A histidine on one of the target's loops lies between an acidic stretch of chain and a nearby arginine, and can offer a binder both a ring to lean on and hydrogen bonds. It belongs to a bacterial enzyme, tRNA pseudouridine32 synthase/23S rRNA pseudouridine746 synthase, and the binder is a nanobody. Every structure and binding effect here is a computer prediction, with nothing measured.

The target sequence: MSVNNSSITIEVINNNTDFVVIDKPEGVNFHDETDLGQGLFNQVKQQLNLEVLYPVHRLDKMTSGLIIFAKTLACAQWFQQQFEQHTIEKYYLALSDQKPVKKQGLIKGDMVKSRRGMWKLTRSQNNPAITQFFSYTLASKTRLFILKPHTGKTHQIRVALNSIGAPIIGDSYYHSNERSDRGYLHAYAIRFSYCGQRYHFMSSPQSGELFTQQALVQLLMDMGKPWALNWPKIRTRP

The starting nanobody: EVQLVESGGGVVQPGGSLRLSCVASRITFGIYVMAWYRQTPGNQRDWLATISVIWMIDYADSVKGRFTVSRDNAKNTVYLQMNSLRPEDTALYYCRDYNREYWGQGTLVTVSS

Backbone model:
């Protein structure tokens, strides 16, 4: 137990000789941007007393949930290959307070840089971002999205949901209303094979009034494992 | 004790280019995760880019598309290629060794019309 932690204690989901899986808090940058030592990478190194740690993928500042770090070079190289080959399954939860133009399906298209760090989806398909999703009405004026990205582009899910008229609650870039207690995007589940073994991890969101309400908890229990949903087969491009 | 030495700074006109280098010495096993930062007077250091030994690269939004980070592990060197420079890119540029928590002394980049 960290007694001297002035900010947060990182929840560790799995820690073995080759990799660690943690639950990233919302609002934590991956890198030490302006406040040294406050980035997720260095907080994980410090908390686990590790001299060497390898990043293998990223989450946005507003995104909470599951993220993997490699502890050896060989493991980092393996994850690099798996992410490039899109063999790692990722499942995200998001909340929107606006009605989407479609309630489930596929969002596919190239992403191009917009202004002020924003991105937008185009109709061209040269190197497309690819996201599948289902959605459910949650109590009141909110809709839960369960998303399966098949690519890992910057802001991919945020842009995908914005493109169908359902920007994420609390997203300061793409949502017009910035008065929220958090950004409502969470890396919920991840599955992969490593060294001949099949791994899966899940972590429910632990913060945010909308993520912790009983109706959402019950909906997640009723939904079950996200990989067991009837995801249509799709063709992904490198 | 690791020593990082940045070089390649100078004066350039808006729209110009510069290539910065950061050479690591006094190391046993090479460089792992390296980053570039910059600092303007009166402000904290701002992160620009990170590159790992497996070439996992991240950029800050303010420089993405204009700056490119690369590495030469045989020379224990990381580079920052800066294109389409703007007056707001004027700063002292530092490299940082994330794993060993060492910093270079910085190299000054001035972009002026």
């Amino acid at each position: 137990m960290s007694v001297n932690n002035s900010s947060i204690t990182i929840e560790v989901i799995n820690n073995n000789t080759d990799f660690v899986v943690i639950d990233k808090p919302e609002g934590v940058n991956f890198h030490d941007e302006t406040d040294l030592g406050q980035g997720l990478f260095n907080q994980v190194k410090q908390q686990l007393n590790l001299e060497v740690l390898y990043p293998v993928h990223r989450l946005d500042k507003m995104t909470s949930g599951l993220i993997i770090f490699a502890k050896t070079l060989a493991c980092a190289q393996w994850f690099q290959q798996q992410f490039e080959q899109h063999t790692i399954e990722k499942y995200y939860l998001a909340l929107s307070d606006q009605k989407p133009v479609k309630k489930q399906g596929l969002i596919k298209g190239d992403m191009v840089k917009s202004r002020r760090g924003m991105w937008k989806l185009t109709r061209s398909q040269n190197n497309p971002a690819i996201t599948q999703f289902f959605s459910y009405t949650l109590a009141s004026k909110t809709r839960l999205f369960i998303l399966k990205p098949h690519t890992g582009k910057t802001h991919q899910i945020r842009v995908a949901l914005n493109s169908i008229g359902a920007p994420i609650i609390g997203d300061s870039y793409y949502h017009s209303n910035e008065r929220s207690d958090r950004g409502y995007l969470h890396a919920y589940a991840i599955r992969f094979s490593y060294c001949g073994q099949r791994y899966h991890f899940m972590s429910s969101p632990q913060s945010g009034e909308l993520f912790t309400q009983q109706a959402l908890v019950q909906l997640l229990m009723d939904m079950g494992k996200p990989w067991a949903l009837n995801w249509p087969k799709i063709r992904t491009r490198p | 004790e690791v020593q990082l030495v940045e070089s390649g700074g100078g004066v350039v006109q808006p729209g110009g280019s510069l290539r910065l280098s950061c050479v690591a010495s006094r190391i046993t096993f090479g460089i792992y995760v390296m980053a570039w930062y910059r600092q303007t007077p009166g402000n904290q250091r701002d992160w620009l880019a990170t590159i790992s030994v497996i070439w996992m690269i991240d950029y800050a939004d303010s420089v993405k598309g204009r700056f490119t980070v690369s590495r030469d592990n045989a020379k224990n060197t990381v580079y920052l290629q800066m294109n389409s420079l703007r007056p707001e890119d004027t700063a002292l540029y530092y490299c940082r060794d994330y794993n060993r928590e060492y910093w270079g002394q910085g190299t000054l980049v001035t972009v002026s019309s």

Numbering runs sequentially along each chain. Each round makes substitutions in the parent sequence, the best design up to that point.

True or false: changing the binder's asparagine 99 to aspartate is predicted to favor binding.

False; it is predicted to disfavor binding. In the parent, this CDR3 residue hydrogen-bonds through its backbone to the target's Lys45, while the variant cannot be placed reliably. Either residue could offer that backbone bond, so the side chain probably matters: aspartate replaces a neutral hydrogen-bond donor with a negative charge.

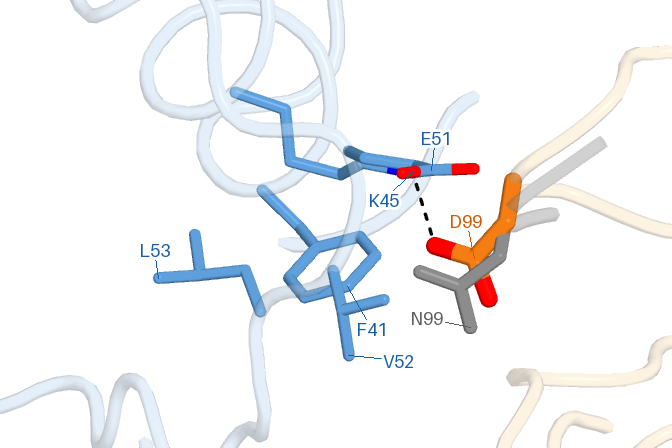
Asparagine 99 to aspartate near the target's Lys45, Glu51 and Leu53, with the old side chain gray, the new one orange and target residues blue. Throughout, dashed lines are the polar contacts of just the one model drawn; the text counts only contacts that most of the models share.

Is a variant combining methionine 56 to glutamate, isoleucine 57 to glutamine and aspartate 58 to valine predicted to improve on the parent sequence?

No, it is a large step backward, with no trustworthy bound model. In the parent's CDR2, Met56 lies against the target's Pro55, Val56, His57 and Arg58, while Ile57 only grazes Arg58. The binder's Asp58 hydrogen-bonds to the target's His31 and forms a salt bridge with Arg58. Losing a nonpolar contact and a charge pair could both hurt, but this round cannot separate the three substitutions.

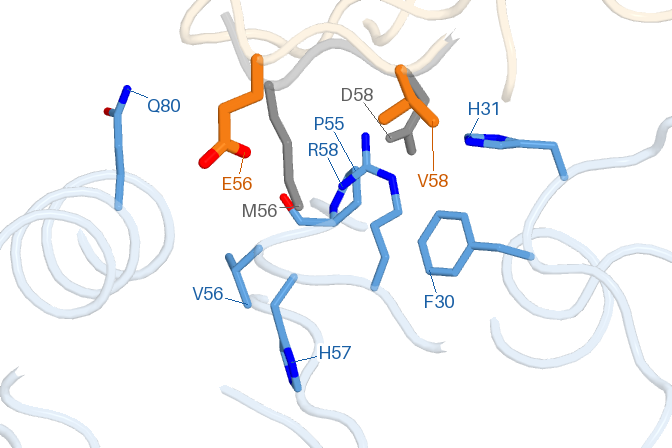
Methionine 56 to glutamate and aspartate 58 to valine, drawn on the parent's pose near the target's His31, Pro55 and Arg58.

Does changing tyrosine 98 to glutamate give a stronger predicted binder?

No, an equivalent one. The CDR3 tyrosine rests on the target's Phe41 and makes a backbone hydrogen bond to Lys45; glutamate keeps only the bond. Elsewhere, the binder gains hydrogen bonds to the target's Tyr54 and Asp35 and loses others to Asp32 and Glu33. The changes may cancel, and the parent sequence stays.

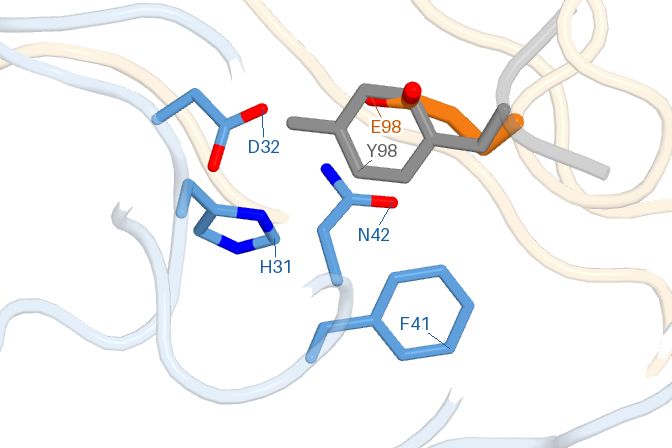
Tyrosine 98 to glutamate near the target's Asp32, Phe41 and Asn42.

Can you tell me whether tyrosine 32 to phenylalanine, threonine 50 to arginine and asparagine 99 to leucine together improve or worsen predicted binding?

They worsen it greatly, leaving the binder's position uncertain. In the parent, Tyr32 of CDR1 touches the target's Val52, Thr50 of CDR2 hydrogen-bonds to His31, and Asn99 bonds to Lys45. A long arginine might crowd His31, and leucine lacks asparagine's amide, but no single substitution can be blamed.

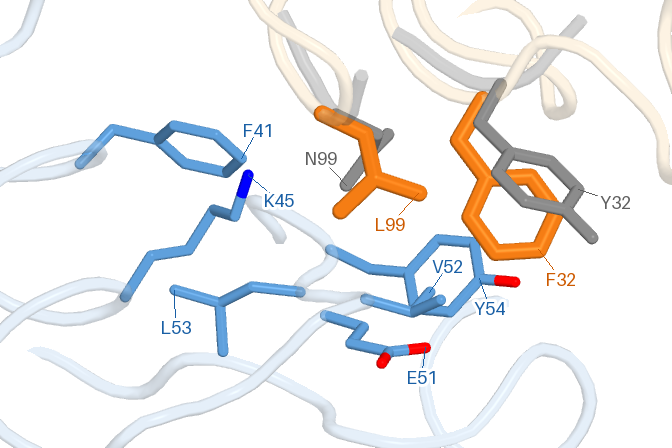
Asparagine 99 to leucine and tyrosine 32 to phenylalanine, drawn on the parent's pose near the target's Lys45, Val52 and Leu53.

True or false: valine 33 to isoleucine is expected to favor binding.

False; predicted binding is essentially unaffected. This CDR1 valine sits against the target's Pro55, and the longer isoleucine keeps that contact while also reaching Phe41. The nonpolar patch seems to accept either side chain, and the parent keeps valine.

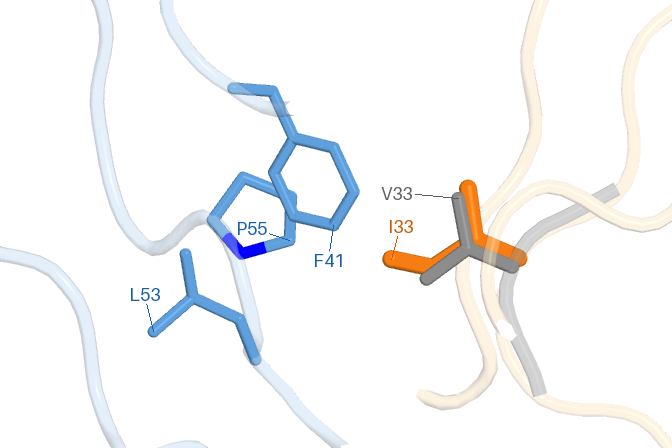
Valine 33 to isoleucine near the target's Phe41, Leu53 and Pro55.

Would you let me know whether serine 52 to histidine, tryptophan 55 to arginine and isoleucine 57 to threonine make a predicted improvement?

Yes, a large one, and this CDR2 variant becomes the parent sequence. His52 retains serine's contact with the target's Pro55 and adds Phe30. Where tryptophan has no stable contact, Arg55 forms a salt bridge with the target's Glu84, lies along Gln80 and bonds to it through the backbone, as the binder's Ile54 gives up a similar bond. Thr57 makes no lasting contact in this model, where isoleucine brushes Arg58. The charge pair and extra packing are plausible contributors, though the credit belongs to the set.

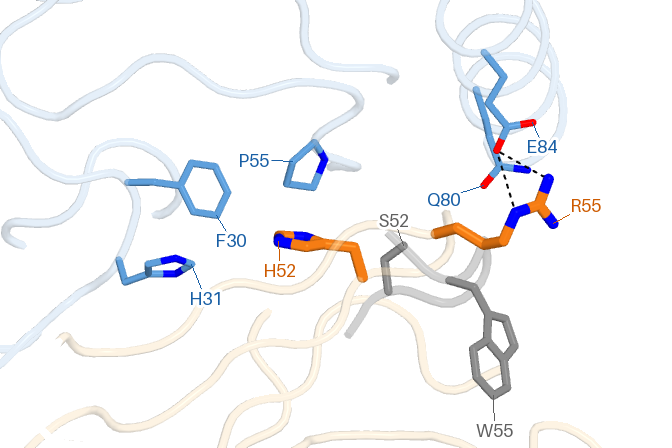
Serine 52 to histidine and tryptophan 55 to arginine near the target's Phe30, Pro55, Gln80 and Glu84.

Is the valine 53 to serine variant a stronger predicted binder than the parent sequence?

No, it is much weaker. This CDR2 valine nestles against the target's Tyr54 and Leu73, whereas serine merely skims Gln80. The binder's Arg55 also loses its backbone bond to Gln80, and new framework contacts around the target's Thr34 to Leu36 do not compensate. A small polar side chain appears poorly suited to this hydrophobic spot.

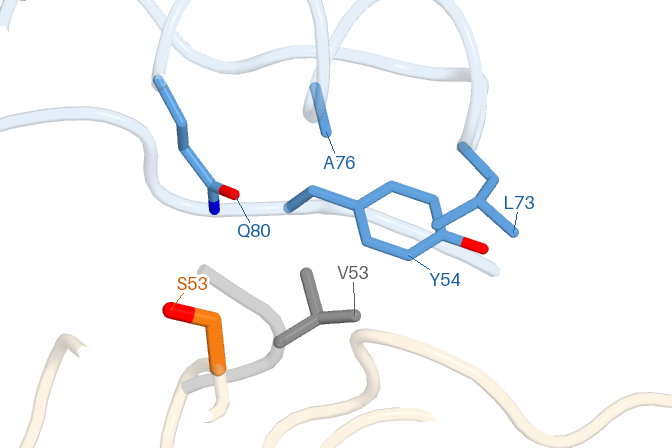
Valine 53 to serine near the target's Tyr54, Leu73 and Gln80.

Does aspartate 58 to glycine improve or worsen predicted binding?

It worsens it sharply, and no dependable complex emerges. Glycine has no side chain to replace the aspartate's hydrogen bond to the target's His31 or its salt bridge with Arg58, and it may loosen CDR2 as well. This single substitution suggests that losing the carboxylate also contributes to the earlier setback involving valine here.

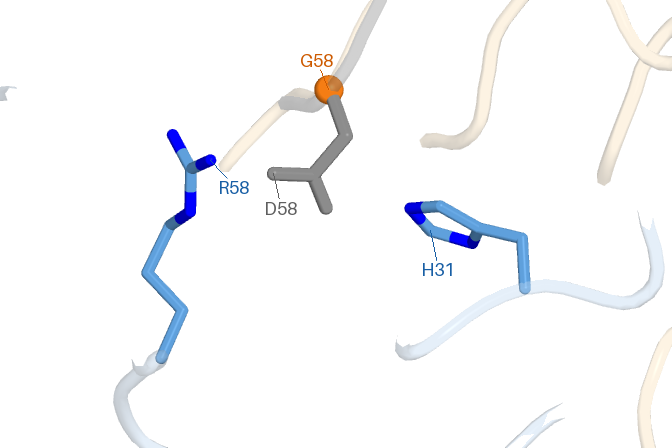
Aspartate 58 to glycine, drawn on the parent's pose near the target's His31 and Arg58.

True or false: glutamate 101 to aspartate is predicted to favor binding.

True, and the substitution joins the parent sequence. The CDR3 glutamate has only a glancing contact with the target's Asn42, and the shorter aspartate, carrying the same charge, has no persistent contact in this model. The contacts do not explain the gain.

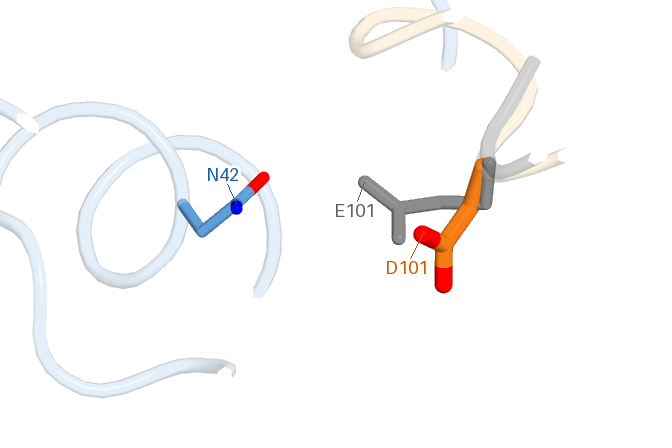
Glutamate 101 to aspartate near the target's Asn42.

Is the isoleucine 31 to tyrosine variant predicted to be an improvement on the parent sequence?

No, the two are roughly equal, so isoleucine stays. It has no consistent target contact in the parent's CDR1, while the larger tyrosine reaches the target's Leu73. Meanwhile, framework contacts reshuffle around the target's Thr34 and Leu36. The added ring contact apparently brings no net benefit.

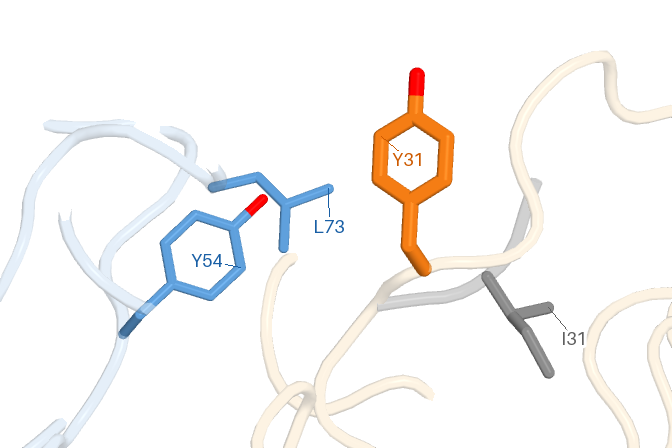
Isoleucine 31 to tyrosine near the target's Tyr54 and Leu73.

Does threonine 57 to serine make a stronger predicted binder?

No, a comparable one, and threonine is retained. In these models, both CDR2 residues hydrogen-bond to the target's Arg58 through their backbone. That bond needs no particular side chain, which probably explains why threonine's methyl group is dispensable.

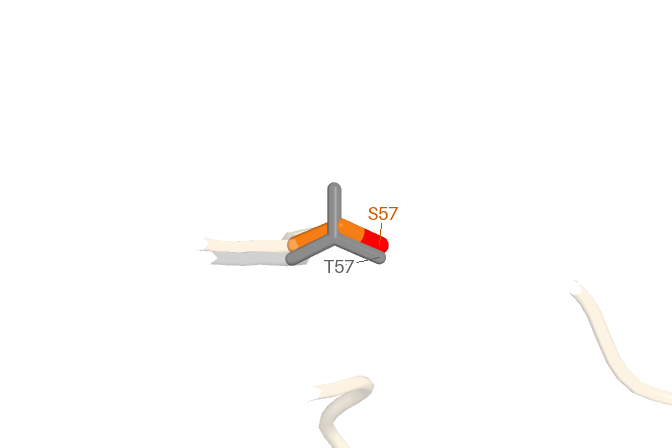
Threonine 57 to serine, with no target residue close enough to be drawn.

Can you tell me what asparagine 99 to glycine does to predicted binding?

It worsens it severely, and the binder no longer has a convincing placement. In the current parent, Asn99 bonds to the target's Lys45 through its backbone and to the backbone of Leu53 through its side chain. Glycine, like aspartate and leucine, has no side-chain amide to donate a hydrogen bond, which may be the weakness all three share.

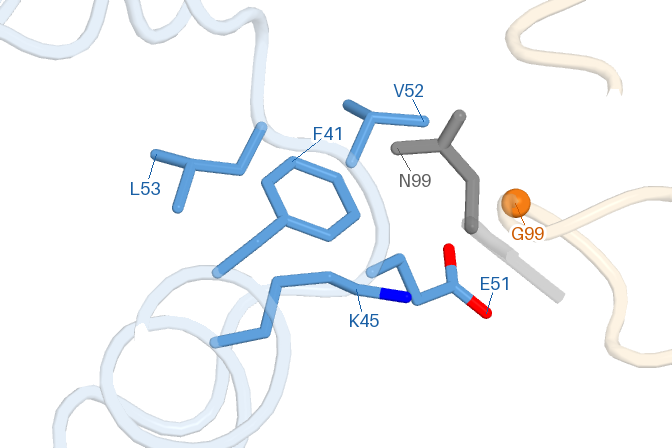
Asparagine 99 to glycine, drawn on the parent's pose near the target's Lys45, Glu51 and Leu53.

True or false: isoleucine 54 to leucine is expected to favor binding.

False; it is predicted to disfavor binding strongly. The CDR2 isoleucine fits against the target's Val56, Ala76 and Gln80, but leucine meets Phe83 and Glu84 instead, and the whole binder shifts. Despite some new contacts, the binder's Val53 leaves the target's Tyr54, and Trp47 loses its backbone bond to Glu33. The two side chains are equally large, so the position of the branch seems to matter.

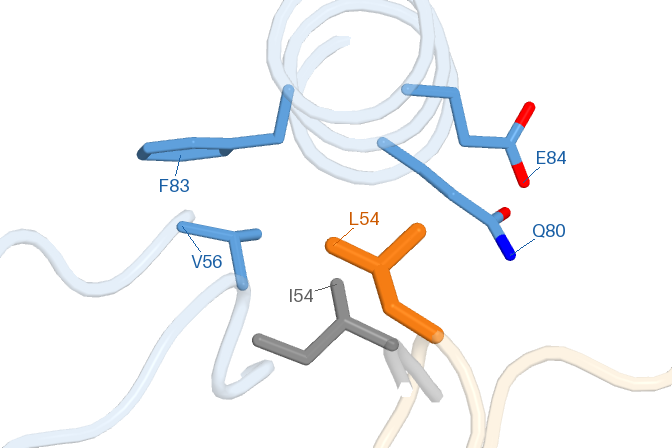
Isoleucine 54 to leucine near the target's Val56, Gln80, Phe83 and Glu84, with the parent laid onto the variant's pose.

Would you tell me whether tyrosine 98 to glutamate, made in the current parent sequence, is a predicted improvement?

Yes, it is, and it is carried forward. Glutamate keeps the backbone bond to the target's Lys45 but gives up tyrosine's contact with Phe41 and its hydrogen bond to the backbone of Asp32. Elsewhere, the binder's Val33, Gln44 and Asp46 gain contacts with the target's Tyr54, Leu36 and Thr34, respectively, while hydrogen bonds to His31, Asp32 and Tyr173 disappear. Extra negative charge near Lys45 may help, but the same substitution is neutral in the starting design, so its value seems to depend on the surrounding sequence.

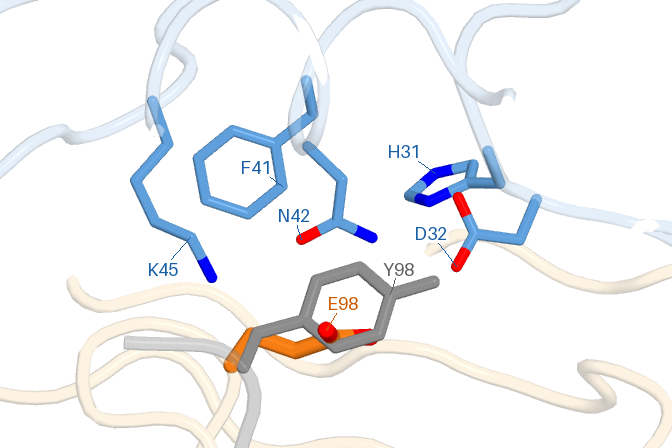
Tyrosine 98 to glutamate near the target's Asp32, Phe41 and Lys45.

This variant is the best design overall, with a confidently modelled interface and far better predicted binding than the start. It carries the substitutions to His52, Arg55, Thr57, Glu98 and Asp101.

The final sequence: EVQLVESGGGVVQPGGSLRLSCVASRITFGIYVMAWYRQTPGNQRDWLATIHVIRMTDYADSVKGRFTVSRDNAKNTVYLQMNSLRPEDTALYYCRDENRDYWGQGTLVTVSS

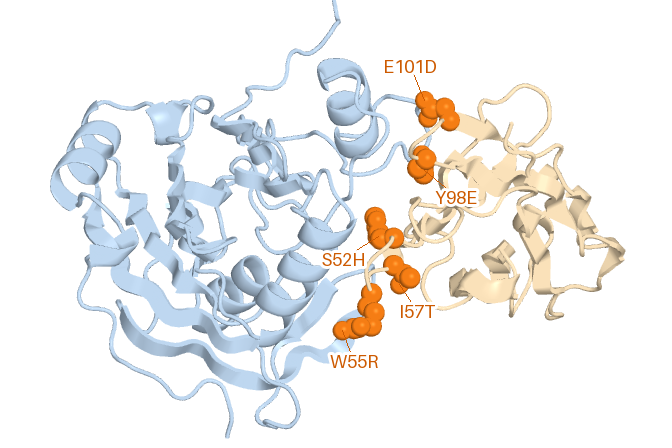
The final complex, with the target pale blue, the binder pale orange and side chains that differ from the start shown as orange spheres.

What does this target want from a binder?

The predictions favor a closely fitted hydrophobic CDR2, with Val53 against the target's Tyr54 and Leu73, and Ile54 against Val56, Ala76 and Gln80. Around that core they favor Asp58 paired with the target's His31 and Arg58, and an asparagine at binder position 99 to bond with the target's backbone around Leu53. The binder's His52, Arg55 and Thr57 are favored as a group, with the arginine facing the target's Glu84. Acidic residues at CDR3 positions 98 and 101 suit the final model, in which Asp101 forms a salt bridge with the target's Lys45.

Binder positions 31, 33 and 57 tolerate the alternatives tried. The predictions argue against a small polar residue at 53, leucine at 54, removing the carboxylate at 58, or replacing the amide at 99.